Researcher: Which surface does this minibinder cover on its target, an ATP-dependent zinc protease from Gammaproteobacteria?

The target sequence is: MTDNKEKNVVGWREWLTLPSLGIDAIKAKIDTGARSSAIHAYSIETELIEGQEFAIFQVHPMQDDLSNSITCRAPIVDRRIVRDSGGHEEERLFISTTVEFMGKHWEAEFSLTNRENMAFRMLLGRTSLVGGGLIVDPARSFTQGEELAAKKPTASKESQL

The starting binder is: SMTYKEYFEKYLLPWARRRIRERARRRGRGPEADLDALERIYKAFEAAVGGARNDAEAEEIFYSALAKMMRLLRRR

Predicted structure:
């Protein structure tokens, strides 16, 4: 029994916030046909902090503005070899980060992919939709308003003068 | 914009507590030892980040604490 009264309905594309990555707005395709989520990232490196592996990578939330590149850091939660249709094996890193949308927040897992997508930097798949309690209305888009500039967390409020 | 302290408190602690309690239920054991470990990580983080002189120092402190938390959550 569907209960649309208690679930947030989202469009097939939305602006989402990734607060830990310093991304106030990233355009995402909401894709029920994909199990897992992905972020287009480049310059992907790894580092070890206190025995936990982290990915260091760059994201361009604005497709046509290279000056708006955001350096991101997130814990690696999985590493899998994926075989493509040509038989070539490719290792994919999976990170965990907070997604915020419609006043809700949850931790979601994203693969980091080098493949460029000119329309969308982010794909939100089924596991993330379940984690956020979201239901897709394919007739809707961008239900939560306009993009704002991304900012990383700070040490204190006073450091922002 | 949010501080690292506010971020940890708002997003990470509630999530980590849920993960710990869910794990405890699956194991049939109480979650107290793991919740105590998480509290120690948070207390050390809170003290250290409160003394941070700039954003870079706060960031280093935050990621050190996050790393310890992720290791705690990965235990079976």
């Amino acid at each position: 029994m569907t209960d649309n009264k208690e679930k947030n309905v989202v469009g097939w594309r939305e602006w989402l916030t990734l607060p830990s990555l310093g991304i106030d707005a990233i355009k995402a395709k909401i894709d029920t046909g994909a199990r897992s989520s992905a972020i287009h990232a480049y310059s992907i490196e790894t580092e070890l902090i206190e025995g936990q592996e982290f990915a260091i990578f760059q994201v361009h939330p604005m497709q046509d503005d290279l000056s708006n590149s955001i350096t991101c850091r997130a814990p690696i939660v999985d590493r899998r070899i994926v075989r493509d249709s040509g038989g070539h094996e490719e290792e994919r890193l999976f990170i965990s980060t907070t997604v915020e949308f419609m006043g809700k927040h949850w931790e979601a897992e994203f693969s980091l992919t080098n493949r460029e997508n000119m329309a969308f930097r982010m794909l939100l798949g089924r596991t993330s939709l379940v984690g956020g309690g979201l239901i897709v209305d394919p007739a809707r888009s961008f239900t939560q308003g306009e993009e704002l500039a991304a900012k990383k967390p700070t040490a204190s409020k006073e450091s922002q003068l | 914009s949010m501080t690292y302290k506010e971020y940890f408190e708002k997003y990470l602690l509630p999530w980590a507590r849920r993960r710990i309690r869910e794990r405890a239920r699956r194991r049939g054991r109480g979650p107290e030892a793991d919740l105590d470990a998480l509290e120690r990580i948070y207390k050390a983080f809170e003290a250290a980040v409160g003394g941070a002189r700039n954003d870079a120092e706060a960031e280093e402190i935050f990621y050190s604490a996050l790393a310890k938390m992720m290791r705690l959550l990965r235990r079976r």

Modeller: It covers several strands, nearby loops and the target's C-terminal tail. Binder helix 1 lies across target P19, T98 and H105, helix 3 meets target I49, F54 and P75, and the tail runs past the binder's N-terminus and helix 3. All structures and binding changes here are computed predictions, not measurements.

Researcher: What happens with L12E, D55G and A67K together in the binder?

Modeller: In helix 1, L12 only grazes target E107. In helix 3, D55 rests on target T154 and hydrogen bonds to S159 and the A155 backbone, while A67 sits against target I49, Q52 and F54. The variant ranks worse than its parent, the best design so far. The binder shifts its pose, with E12 brushing target T71 and neither G55 nor K67 keeping a steady contact. No single substitution can be blamed.

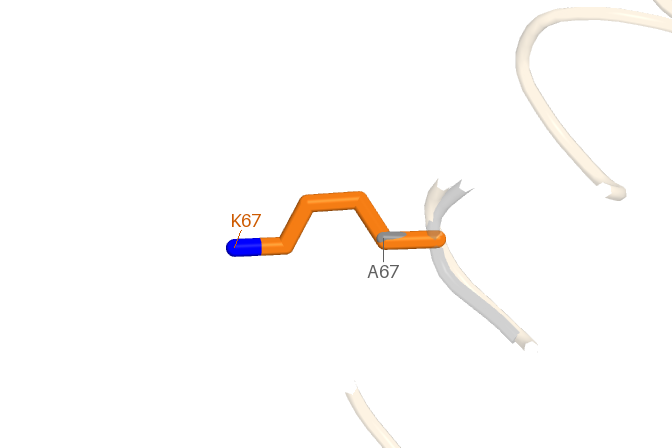
A67K is shown with the old side chain gray and the new one orange; target residues, blue in close-ups, are too distant to appear here. These views use one predicted model apiece and draw its polar contacts as dashes; the text goes by what most predictions agree on, which may be fewer bonds.

Researcher: And E59Y?

Modeller: E59, in helix 3, forms a salt bridge with target K152. Predicted affinity is lower with tyrosine. The binder has no reliable placement, but a neutral ring cannot supply that charge pairing, which probably matters.

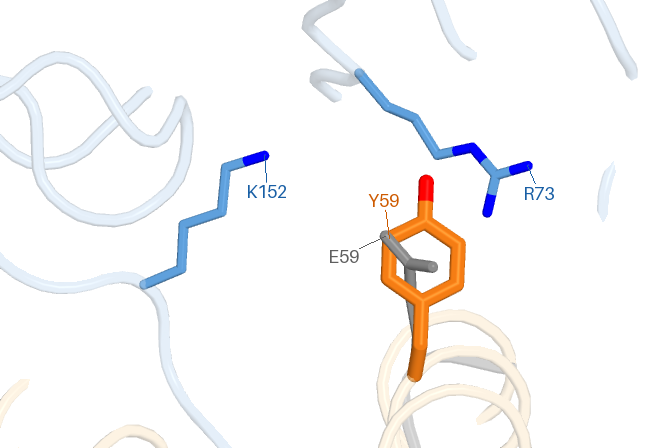
E59Y is shown with target R73 and K152.

Researcher: What does Y11E do?

Modeller: Y11 reaches from helix 1 to lie against target P19, T98 and H105 and hydrogen bond to E100. The modelled interaction gets far weaker, and the pose becomes uncertain. Glutamate likely fails twice, by removing the ring's packing surface and by bringing a negative charge toward target E100.

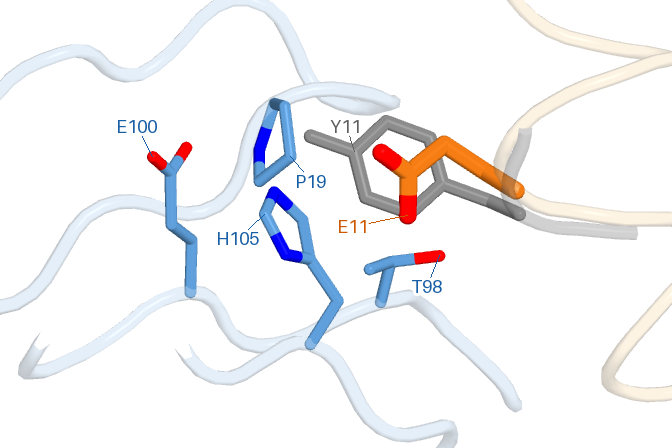
Y11E appears among target P19, T98, E100 and H105.

Researcher: How about A67G?

Modeller: This removes the methyl group nestled against target I49, Q52 and F54. The variant ranks far worse, with no dependable pose. Glycine presumably leaves a small hollow unfilled, and its flexibility may also loosen helix 3.

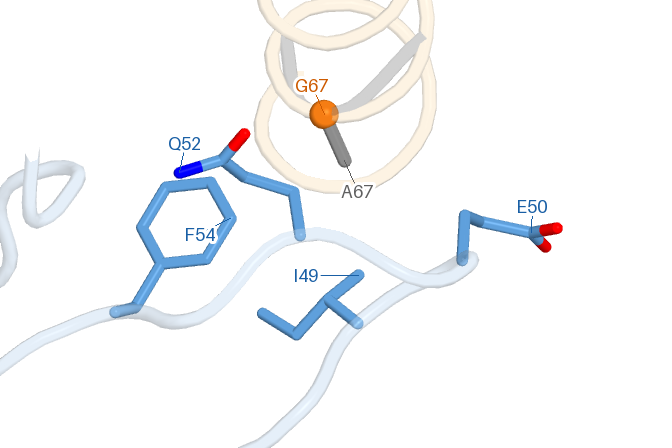
A67G is overlaid on the parent's pose beside target I49, E50, Q52 and F54.

Researcher: What about S64R, A67S and R71Q, all in helix 3?

Modeller: S64 lightly touches target I49 and E50, A67 occupies that same hollow, and R71 leans on target G51 while hydrogen bonding to the E50 backbone. Together the substitutions are expected to hurt greatly. The new contacts are unclear. A polar hydroxyl may suit alanine's niche poorly, though this variant does not isolate it.

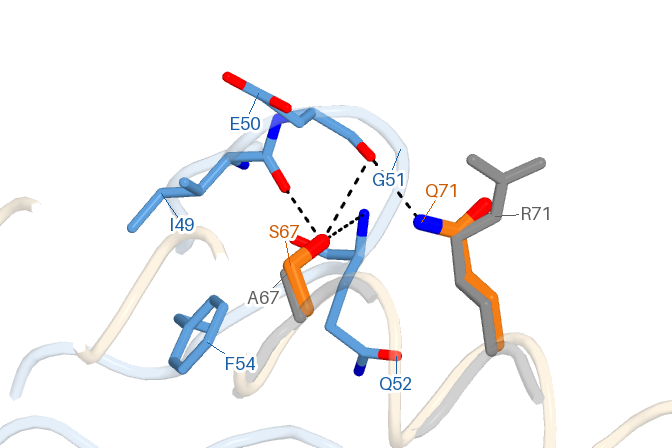
A67S and R71Q are shown with target I49, E50, G51, Q52 and F54.

Researcher: And A58N?

Modeller: A58, in helix 3, sits against A155 in the target's tail. Predicted affinity is much lower, and the binder cannot be placed with confidence. Two alanines meeting closely probably leave little room for a larger, polar amide.

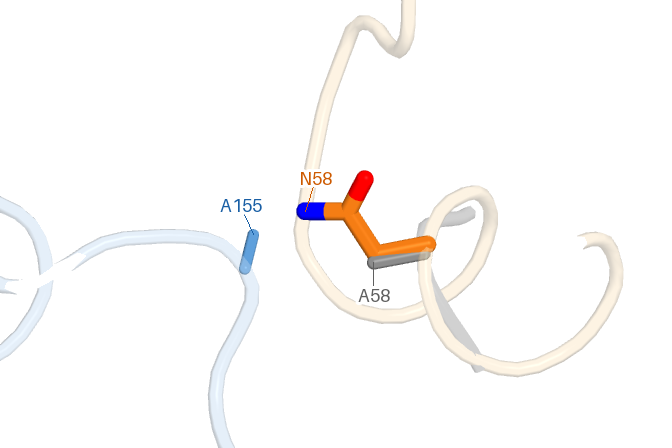
A58N is overlaid on the parent's pose next to target A155.

Researcher: How does D55E fare?

Modeller: D55 holds the tail through target T154, A155 and S159. With glutamate, the modelled interaction gets much weaker and no clear pose emerges. Since the charge is unchanged, the likely problem is reach: an extra methylene could carry the carboxylate past its hydrogen bond partners.

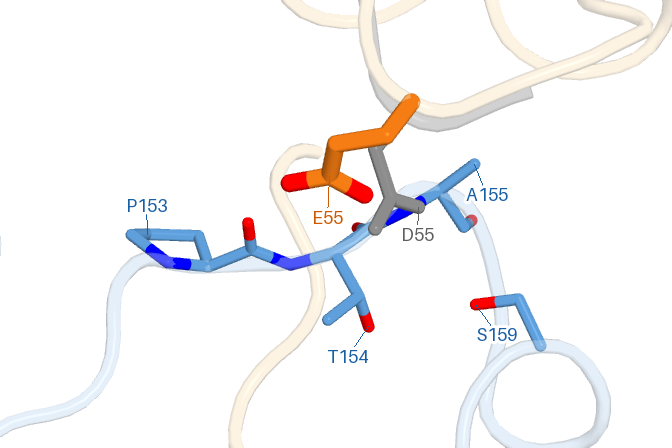
D55E is overlaid on the parent's pose with target P153, T154, A155 and S159.

Researcher: What about W15K with E59R?

Modeller: W15, in helix 1, lies on target E107, and E59 pairs with target K152. This variant ranks far worse, and its placement is unreliable. Arginine may repel target K152, consistent with a preference for an acid at binder position 59, but losing tryptophan's broad ring could also contribute.

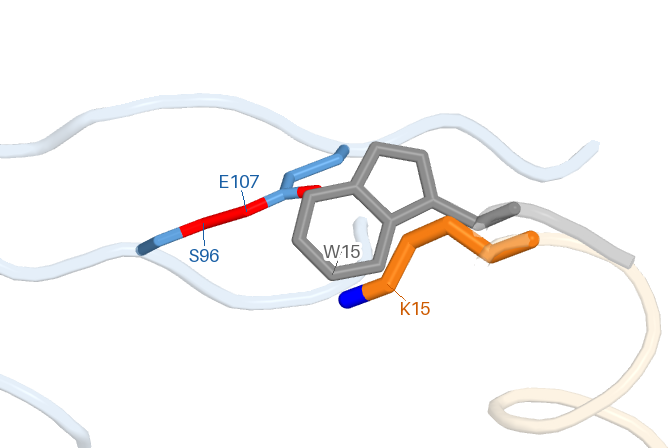
W15K is shown with target S96 and E107.

Researcher: And T3W?

Modeller: T3, in the binder's N-terminal loop, fits against target A155, S156 and K157. Tryptophan is expected to hurt badly. There is no trustworthy pose to inspect, but so large a ring may keep the loop from lying along the tail.

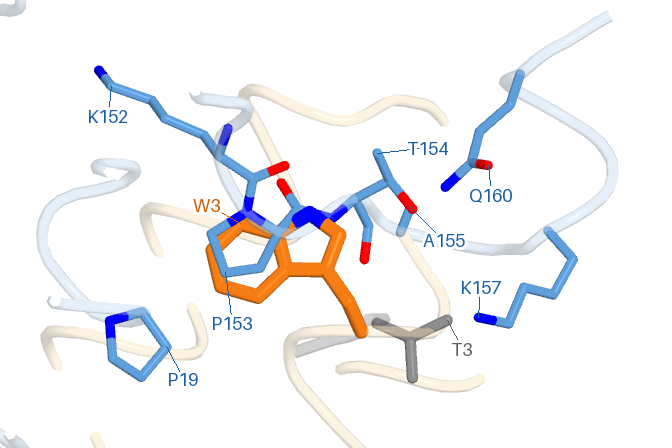
T3W is overlaid on the parent's pose near target residues including T154, A155 and K157.

Researcher: What does K10S do?

Modeller: K10, in helix 1, makes only glancing contact with target E100 and H105. Predicted affinity is much higher, and this variant becomes the parent. S10 merely brushes target H105, so the contacts do not explain the gain.

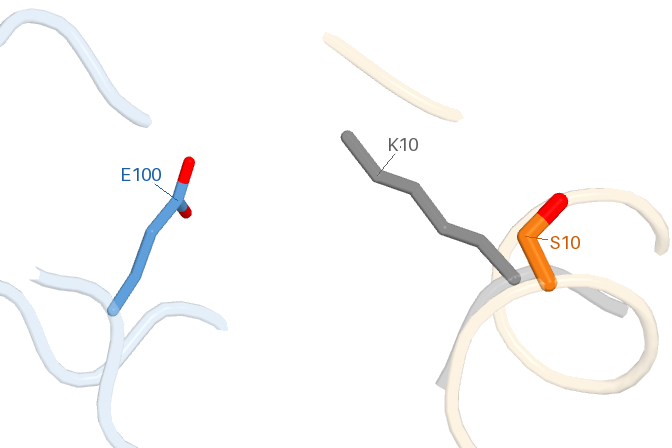
K10S is shown with target E100.

Researcher: How about Y7I with L12K?

Modeller: In this parent's helix 1, Y7 rests on target S20 and P153 and hydrogen bonds to T98, while L12 skims target T98 and E107. The modelled interaction gets stronger, so both substitutions are carried forward. K12 now hydrogen bonds to target S20 and T98 and forms a salt bridge with E107. I7 touches target S20, and binder Y11 gains contact with target P19. Lysine's long, charged side chain plausibly suits this polar patch better than leucine, although the credit belongs to the pair.

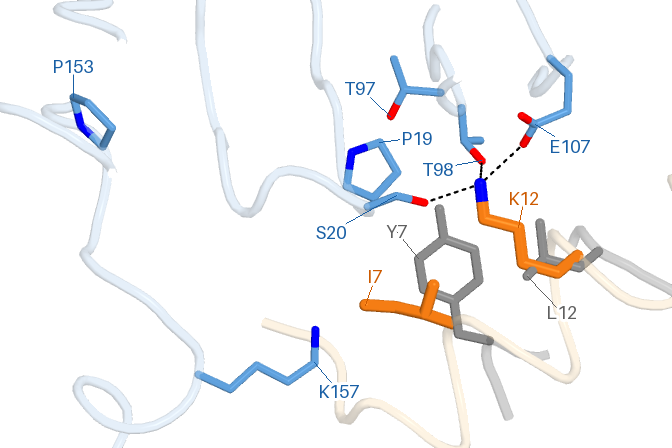
Y7I and L12K appear with target residues including S20, T98, E107 and P153.

Researcher: What happens with S10K, S64R and L66Y?

Modeller: S10 grazes target H105, S64 now hydrogen bonds to target E50, and L66, in helix 3, lies on target F54 and P75. The variant ranks better and becomes the parent. The restored K10 forms a salt bridge with target E100, R64 lies along target E50, and Y66 keeps leucine's partners. Binder Y11 adds packing against target E100, while I7 loses target S20.

The new charge pair may help, as may an aromatic ring against phenylalanine and proline, but their effects cannot be separated. Since removing K10 helps in the starting design, its value may depend on its neighbours.

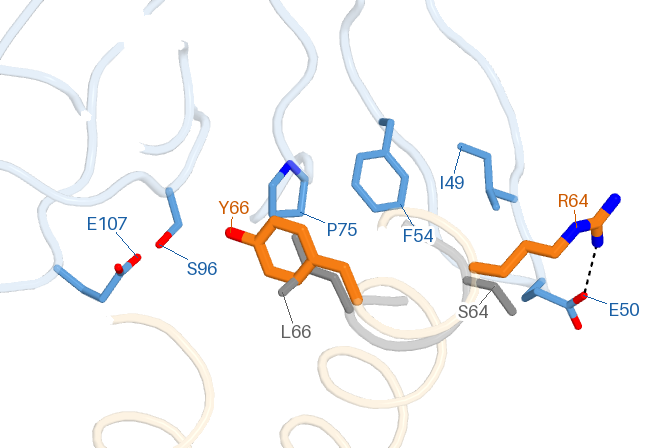
L66Y and S64R appear with target residues including E50, F54 and P75.

Researcher: And M70T?

Modeller: M70, in helix 3, rests against target Q52 and P75. Predicted affinity is lower, so methionine stays. T70 touches the same residues and binder R71 gains contact with target Q52, but binder Y63 loses its hydrogen bond to the target R73 backbone. The shorter, branched threonine may change how the helix sits.

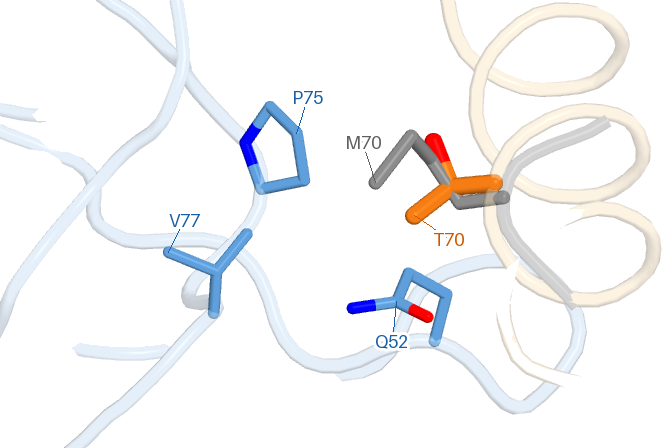
M70T is shown with target Q52, P75 and V77.

Researcher: What does A67L do?

Modeller: In the parent, A67 is surrounded by target I49, E50, Q52 and F54. The modelled interaction gets far weaker, leaving no settled pose. Leucine is probably too large. Taken with glycine, and with the mixed variants containing serine or lysine, this suggests a niche sized for a methyl group.

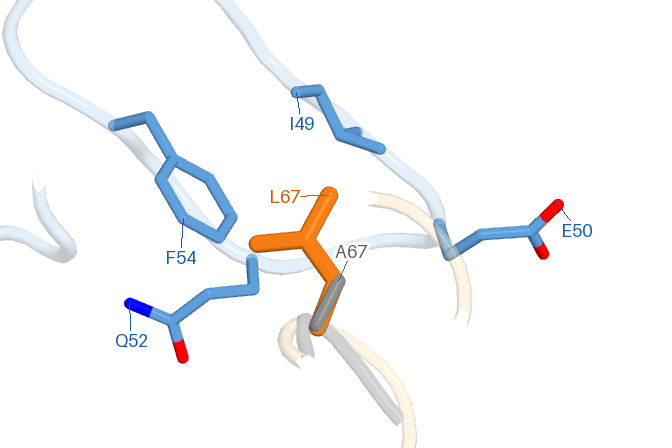
A67L is overlaid on the parent's pose among target I49, E50, Q52 and F54.

Researcher: How does K12N fare?

Modeller: K12 hydrogen bonds to target S20 and T98 and pairs with E107. The substitution is expected to hurt. N12 only just reaches target S20, probably because it lacks the length and charge to engage the whole patch.

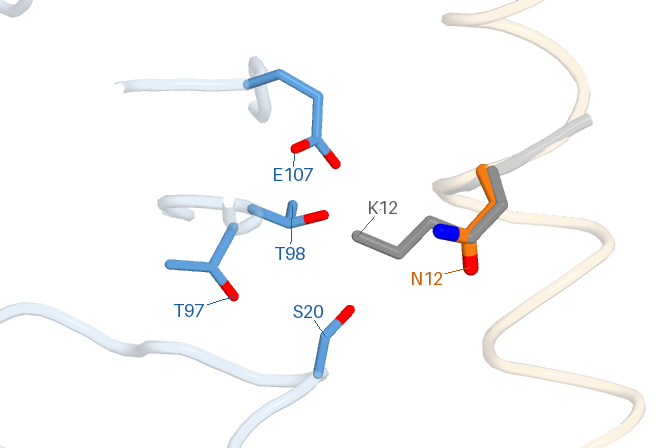
K12N is shown with target S20, T97, T98 and E107.

Researcher: What about Y4P, K12L and R74K?

Modeller: Y4, at the start of helix 1, lies on target P153 and T154 and shares a backbone hydrogen bond with T154. K12 engages target S20, T98 and E107, while R74, in helix 3, skims target Q52, I76 and V77. The variant ranks about the same, and the parent is kept.

P4 has no steady contact, L12 only brushes target S20 and E107, and binder S1 loses its hydrogen bonds to the tail. Meanwhile K74 hydrogen bonds to target Q52, and binder I7 regains target S20. These gains may offset the losses, though the contacts do not clearly explain the tie. K12 therefore looks useful in the parent but replaceable in some combinations.

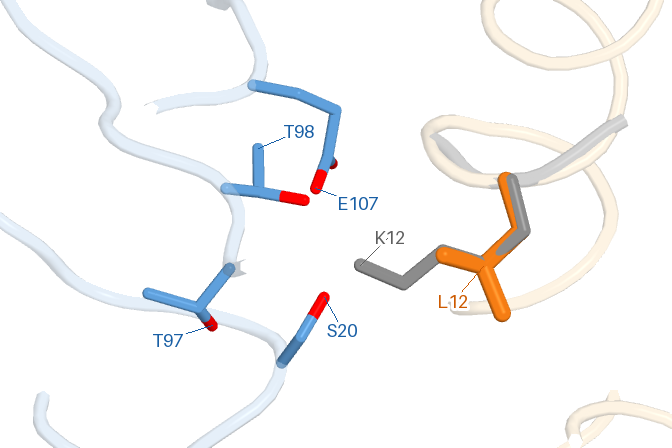
K12L is shown with target S20, T97, T98 and E107.

Researcher: Which design is best overall?

Modeller: The one carrying Y7I, L12K, S64R and L66Y, with position 10 back to lysine. It ranks far better than the start, and its interface is predicted with confidence.

Its sequence is: SMTYKEIFEKYKLPWARRRIRERARRRGRGPEADLDALERIYKAFEAAVGGARNDAEAEEIFYRAYAKMMRLLRRR

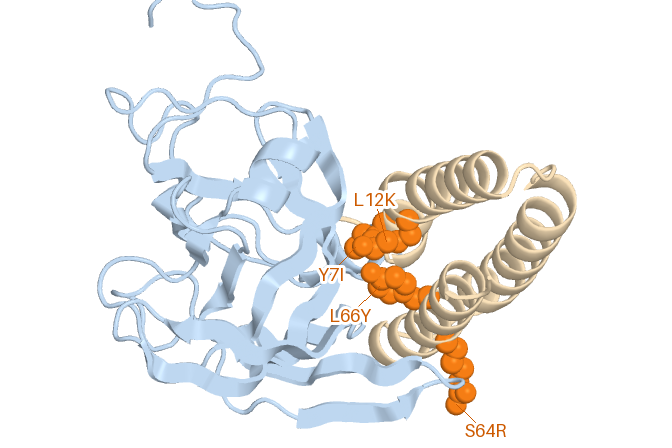
The whole final complex has the target in pale blue and the binder in pale orange, with side chains that differ from the start as orange spheres.

Researcher: So what does this target want from a binder?

Modeller: The predictions favor small side chains where the fit appears close: alanine at binder position 67 against target I49, Q52 and F54, and A58, T3 and the short acid D55 along the target's tail. They favor larger packing groups elsewhere, particularly Y11 against target P19, T98 and H105, and M70 against target Q52 and P75.

They also favor complementary charges, with binder E59 facing target K152 and, depending on context, K12 facing target E107 and K10 facing target E100. Binder I7, W15, R64 and Y66 belong to the best design, but their support comes only from combined substitutions.

The predictions argue against adding bulk at binder positions 3, 55, 58 or 67, trimming A67 to glycine, replacing Y11 with an acid, shortening M70 to threonine or K12 to asparagine, and giving up the negative charge at position 59.